Client: A loop tryptophan, flanked by acidic and hydrophobic patches, marks this site on a bacterial DUF2185 domain-containing protein.

The target sequence is: MFGIFKKKEVEWPFDQPKNCAVFTIRQIIEGECPIQVVYHDLEDDGWQFVSNIEYTMEDAKLVGFEEITKIDPTVFEVAKIEPGYHAWRNKVGDKWTITKTPNNWGQIRVMSSKASQIEK

The starting nanobody is: EVQLVESGGGLVQPGGSLRLSCAASGFTFSFYSMSWVRQAPGKGLEWIGRINIRGRTKYNPSLESLVTISRDNSKNTLYLQMNSLRAEDTATYYCARRSGLLPGAKDSLGEEVWGQGTTVTVSS

The two are predicted to dock like this:
């Protein structure tokens, strides 16, 4: 391995293993939109790969970390973002912008009509 | 339809223990982080802790020594184990689903309190 210069030895730069499950959206998996936002989660060092479209929990998919990097290898460029940050861009080819992710951990919302009906 | 139904509450003496259950239906339970919250009489909602989809927990630091959250995805059930109960733990306990698996989603806003609650009374 050491005698072969780096082709296969390009180290995996992420803090989770290749076979770790990561979150993405159906639209990225199906080729409808590109990866435009990458989250590095503070809570569990997890990773999410999404787009600038509106998406919901019905769109959520779990895939292998390595599989998402094959969809778009430019995500390697943001492997160094710290937990609690995200990288975003307007289109493929743009420079990534690194932004601190707002902390909503522990925020509580009451589902006004639904929770009230259930409580009764 | 999304439903969360808490159970297991009741009267317990100080120093006692209880295990609460939250039965989930109408959504893919294994895709959501789940939380417990409580409301003491005349008080606001207090976050107890959460368990993520990988089974990792984080707790309100003031309660961490007293509570354990677990989940059984095969039964769509969330659990709260409470030990060494005190009178100040008297409250209605609610399970909550986090609104977003993807915190970057436009509809992801934090925990959603959903169930009717189960009442725990700690009294001599």
């Amino acid at each position: 391995m050491f005698g072969i210069f780096k082709k296969k030895e390009v180290e995996w730069p992420f803090d989770q293993p290749k076979n770790c499950a990561v979150f993405t959206i159906r639209q990225i998996i199906e080729g409808e939109c590109p990866i435009q936002v990458v989250y590095h989660d503070l809570e569990d060092d997890g990773w999410q790969f999404v787009s600038n479209i509106e998406y919901t929990m019905e769109d959520a998919k779990l895939v292998g970390f390595e599989e998402i990097t094959k969809i778009d290898p430019t995500v390697f460029e943001v492997a160094k973002i710290e937990p609690g940050y995200h990288a975003w861009r307007n289109k493929v080819g743009d420079k990534w912008t690194i932004t601190k992710t707002p902390n909503n951990w522990g925020q509580i919302r009451v589902m006004s009509s639904k929770a009230s009906q259930i409580e009764k | 339809e999304v439903q969360l139904v808490e159970s297991g509450g009741g009267l317990v003496q100080p120093g006692g223990s209880l295990r609460l259950s939250c039965a989930a239906s109408g959504f893919t339970f294994s895709f959501y982080s789940m939380s417990w919250v409580r409301q003491a009489p005349g008080k606001g909602l207090e976050w107890i802790g959460r368990i993520n989809i990988r089974g990792r927990t984080k707790y309100n630091p003031s309660l961490e020594s007293l509570v354990t959250i677990s989940r059984d995805n095969s039964k769509n059930t969330l659990y709260l184990q409470m030990n060494s109960l005190r009178a100040e733990d008297t409250a209605t306990y609610y399970c909550a689903r986090r609104s977003g698996l993807l915190p970057g989603a436009k509809d992801s806003l934090g925990e959603e309190v959903w169930g009717q609650g189960t009442t725990v009374t700690v009294s001599s």

How should I read the ranked variants?

Consultant: The structures are computed, so every effect on binding is a prediction rather than a measurement. Each step edits the template, meaning the best nanobody so far, and is compared with it.

Client: Take K to D at position 106, in CDR3. What does the lysine touch?

Consultant: The start has no reliable pose, so I can't say. Predicted binding is weaker after this charge reversal. The variant can't be placed reliably either, leaving the cause unknown.

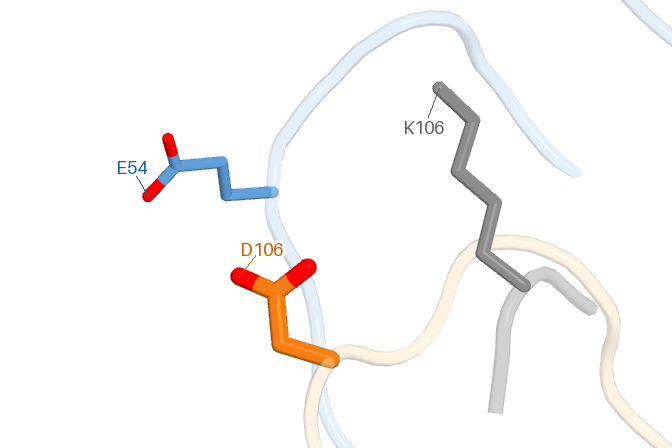
K to D at position 106 near target E54, with the old binder laid onto the new pose, the old side chain gray, the new orange and target residues blue. These views use one predicted model apiece and draw its polar contacts as dashes; a bond that most other predictions lack is treated as absent in the text.

Client: What about Y to F at position 32, in CDR1?

Consultant: The modelled interaction is about the same. Removing the hydroxyl leaves the pose unsettled, and the start remains the template.

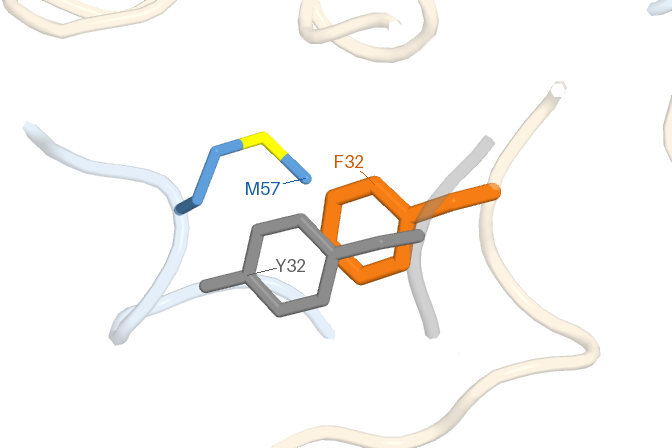
Y to F at position 32, beside target M57.

Client: And R to F at position 98, in CDR3?

Consultant: Trading charge for an aromatic ring leaves predicted binding essentially unchanged. Neither version has trustworthy contacts, and the arginine stays.

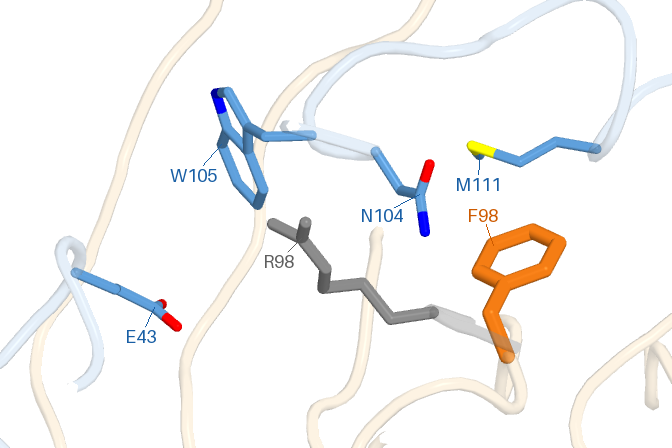
R to F at position 98, with target E43, N104, W105 and M111.

Client: Suppose CDR3 takes K to P at position 106 and E to G at position 111.

Consultant: Together they make the modelled interaction weaker and are dropped. Without a dependable pose before or after, I can't explain why.

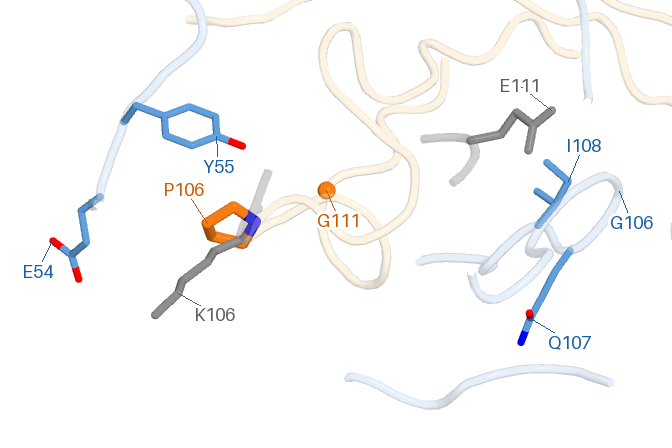
K to P at position 106 and E to G at position 111, with target E54, Y55, G106, Q107 and I108.

Client: How does P to R at position 103, also in CDR3, fare?

Consultant: The proline's partners are uncertain. With arginine, predicted binding is stronger, and this becomes the template. A credible pose appears: R103 lies against target Y39, Q48 and W105, forms a salt bridge with D41, and hydrogen-bonds through its backbone to Q48 and Y55. A long, positive side chain plausibly suits aromatic rings with an acid nearby.

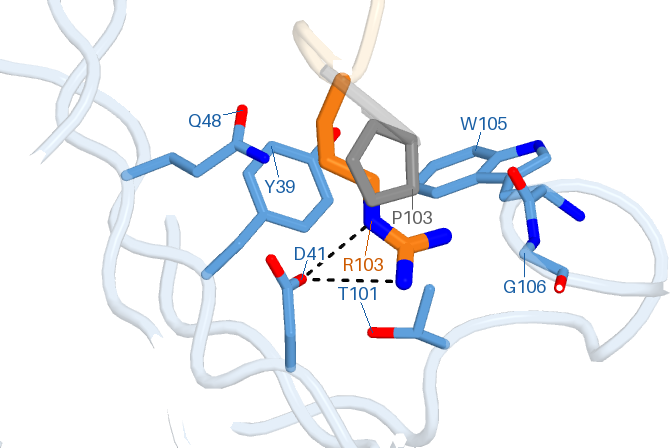
P to R at position 103, among target Y39, D41, Q48 and W105.

Client: In CDR1, F31 rests on target F23, A60 and L62. What does F to I at position 31 do?

Consultant: Predicted binding holds about level, so the template keeps F31. Isoleucine retains target F23 and L62 and exchanges A60 for M57, suggesting that either hydrophobic shape serves.

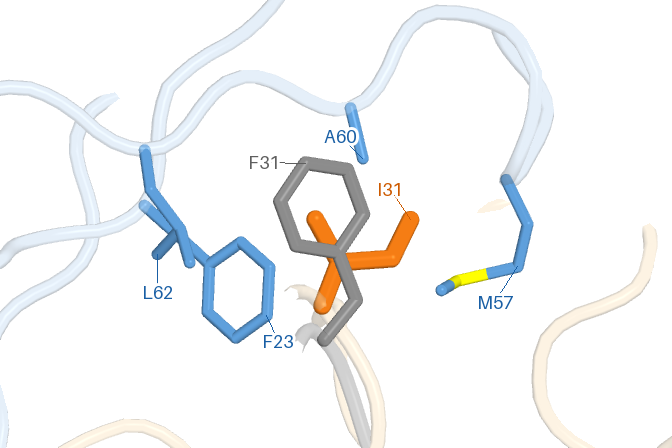
F to I at position 31, with target F23, M57, A60 and L62.

Client: What about L to F at position 101 with K to P at position 106?

Consultant: In CDR3, the L101 backbone hydrogen-bonds to target Q48, while K106 has a salt bridge to target E54 and a backbone pairing with Y55. The modelled interaction gets weaker, so neither edit is kept. F101 keeps its bond and reaches target F23 and M57, but P106 only grazes Y55. Binder L102 leaves target F23, and CDR2 trades a salt bridge for hydrogen bonds. The losses may outweigh the gains, though neither edit can be blamed alone.

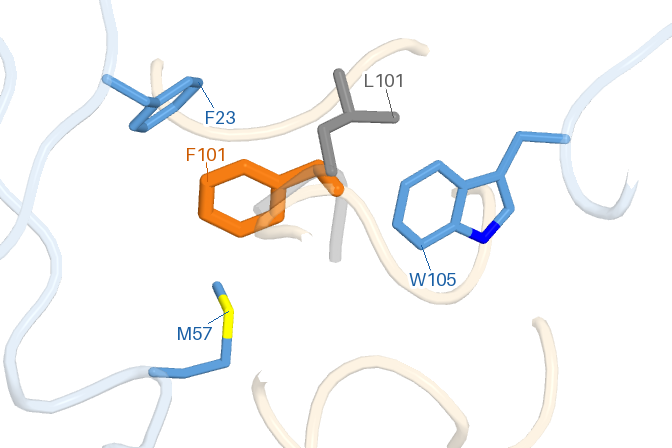
L to F at position 101, with target F23, M57 and W105.

Client: And R to H at position 50, in CDR2, with E to F at position 112, in CDR3?

Consultant: R50 forms a salt bridge with target E43, and E112 brushes target R109 and V110. Predicted binding comes out weaker, and the template stands. H50 finds no lasting partner, while F112 meets target I108 and M111, and binder R56 pairs with target D45. Removing a positive charge from an acidic loop may be the cost, but the edits aren't separated.

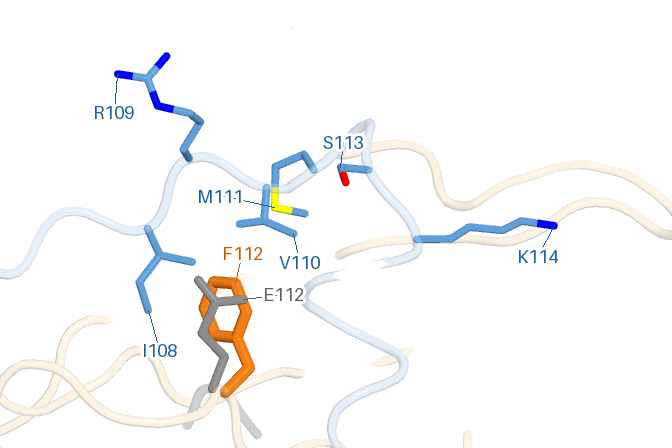
E to F at position 112, near target I108, R109, V110 and M111.

Client: In CDR2, R54 touches target C20, hydrogen-bonds to the A21 backbone and forms a salt bridge with D44. What follows from R to N at position 54?

Consultant: The modelled interaction gets far stronger, giving a new template. Asparagine keeps the hydrogen bond and nestles against target C20 and A21. The pose shifts: binder S33 and R50 engage target D44, and R50 swaps its E43 salt bridge for a bond to that residue's backbone, while CDR1 loses some packing. The shorter side chain probably lets its neighbours settle around the acidic loop.

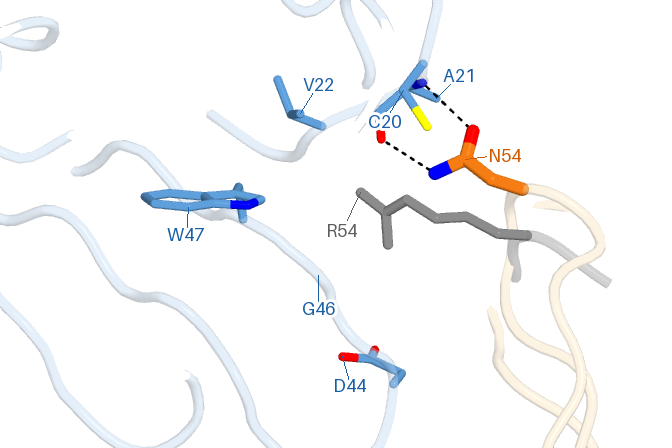
R to N at position 54, with target C20, A21 and D44.

Client: Now K to P at position 106 with E to A at position 112?

Consultant: K106 still holds target E54 and Y55, and E112 leans on target R109. Predicted binding is stronger, and both edits carry forward. P106 merely skims target Y55, as A112 does I108. The pose moves, however, with binder R98 taking over the salt bridge to target D41 from R103. The benefit may lie in how CDR3 sits, though this step credits neither edit alone.

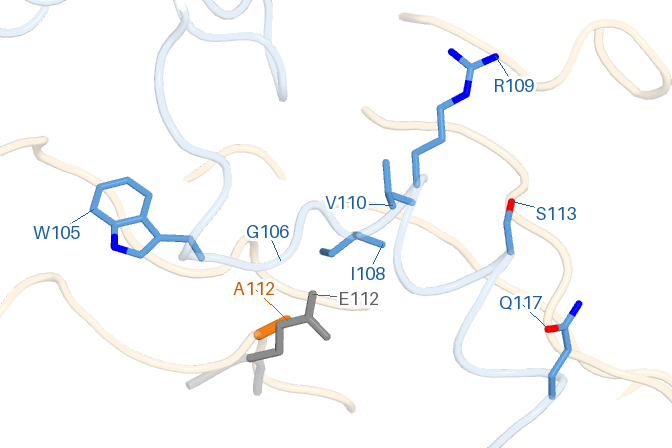
E to A at position 112, near target G106, I108, R109 and V110.

Client: P106 has only that light touch on target Y55. What happens with P to K at position 106?

Consultant: The modelled interaction gets weaker, so proline stays. Lysine regains its bonds to target E54 and Y55, but binder S99 loses target W105 and binder S108 loses M57. Proline may favor a useful loop shape in this template, although the earlier pairs containing it fare worse.

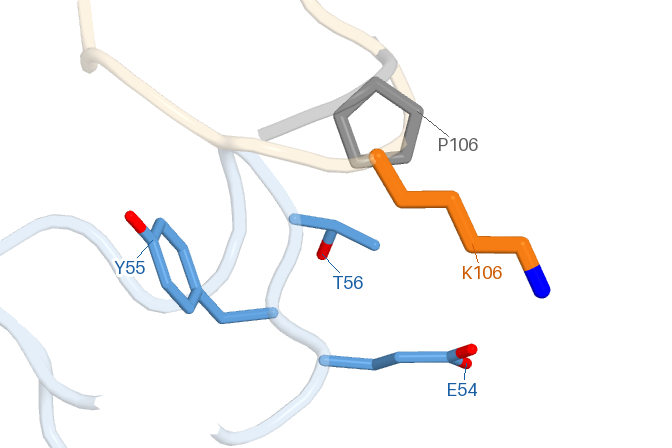
P to K at position 106, with target E54, Y55 and T56.

Client: And R to P at position 103?

Consultant: Here R103 lies against target Y39, T101 and W105, with hydrogen bonds to Q48, Y55, P102 and N104. Proline gives weaker predicted binding, so arginine remains. The proline touches target Y39, Q48 and W105 but keeps only the bond to Y55, and the pose shifts. Arginine's reach and hydrogen bonding seem to matter even without the D41 salt bridge.

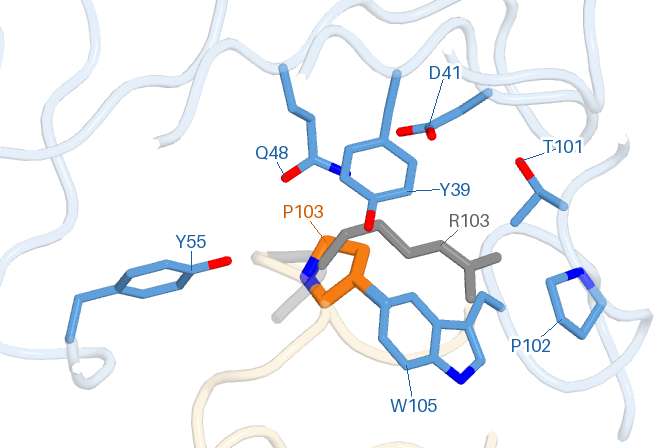
R to P at position 103, among target Y39, Q48, Y55, T101, P102 and W105.

Client: At the base of CDR3, A96 just reaches target I108. What about A to F at position 96?

Consultant: Predicted binding is weaker, and the template keeps alanine. The ring finds target M111, but binder S99 loses its contact with target W105 and its bond to the G106 backbone. The added bulk probably displaces the loop.

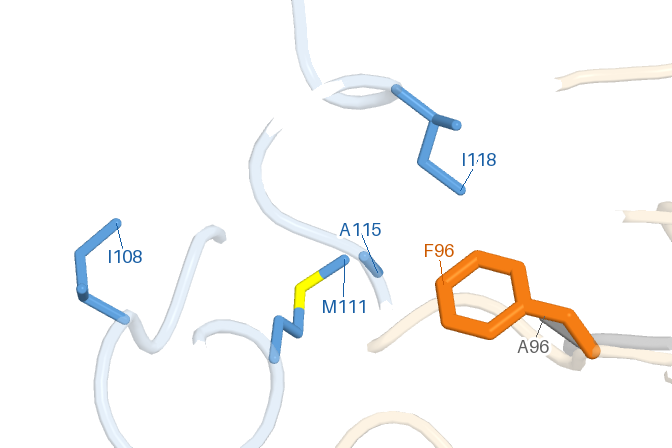
A to F at position 96, with target I108, M111, A115 and I118.

Client: Consider S to K at position 33, in CDR1, with A to Y at position 105, in CDR3.

Consultant: S33 hydrogen-bonds to target D44, and A105 sits against target Y55 and T56. The modelled interaction gets far weaker, and both edits are discarded. No reliable pose remains. Either larger side chain might crowd the interface, but there are no contacts to confirm that.

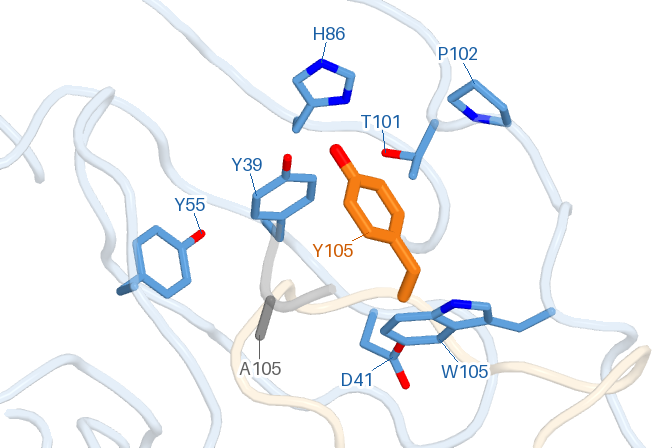
A to Y at position 105, with the variant laid onto the earlier design's pose, near target Y39, D41, Y55 and W105.

Client: What does L to F at position 101 do alone?

Consultant: L101 now touches target F23 and M57, with its backbone bonded to Q48. Phenylalanine makes predicted binding stronger and joins the template. It preserves those contacts and adds target A60, while binder I53, R56 and R103 gain packing. The broader ring seems to cover this hydrophobic patch better. Its earlier, unfavorable pairing with P106 has R54 and E112 present, so the benefit probably depends on context.

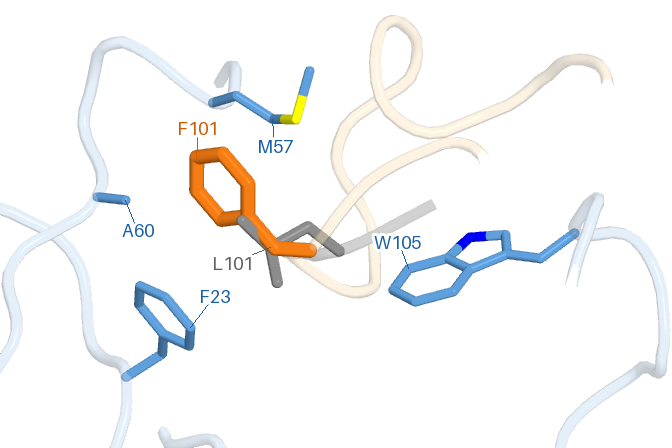
L to F at position 101, with target F23, M57, A60 and W105.

Client: Which design ranks highest overall?

Consultant: This template, which differs from the start by N54, F101, R103, P106 and A112. Its predicted binding is far stronger, and its interface is modelled with confidence.

Its sequence is: EVQLVESGGGLVQPGGSLRLSCAASGFTFSFYSMSWVRQAPGKGLEWIGRININGRTKYNPSLESLVTISRDNSKNTLYLQMNSLRAEDTATYYCARRSGFLRGAPDSLGEAVWGQGTTVTVSS

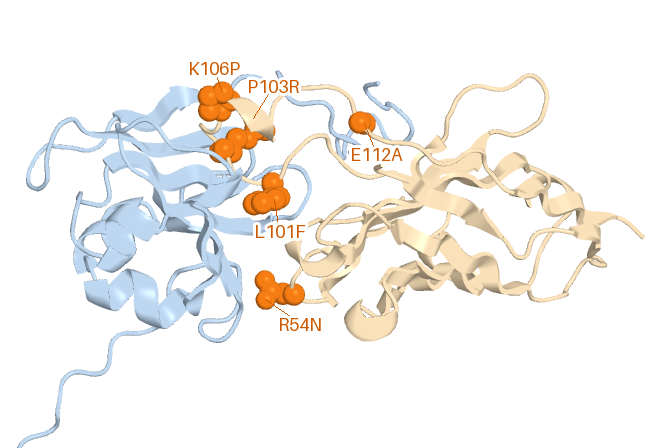
The whole final complex, with the target pale blue, the binder pale orange and side chains that differ from the start as orange spheres.

Client: So what does this target want from a binder?

Consultant: The predictions favor arginine at binder position 103, against target Y39 and W105, and a compact polar asparagine at 54, beside target C20 and A21. Hydrophobic side chains at 31, 101 and 102 cover the target's F23, M57 and A60 patch. Binder R50, K58 and R98 supply positive charge for target D41, D44 and D45, supported by hydrogen bonds from S33 and N52. Framework V37, L45, W47 and W114 cover the target's tail, and in this setting proline is preferred at binder position 106.

They argue against bulk at binder position 96, enlarging 33 and 105 together, or combining H50 with F112. They also caution against keeping a residue just for its salt bridge, since at 54 and 106 the modelled interaction is stronger with side chains that give one up.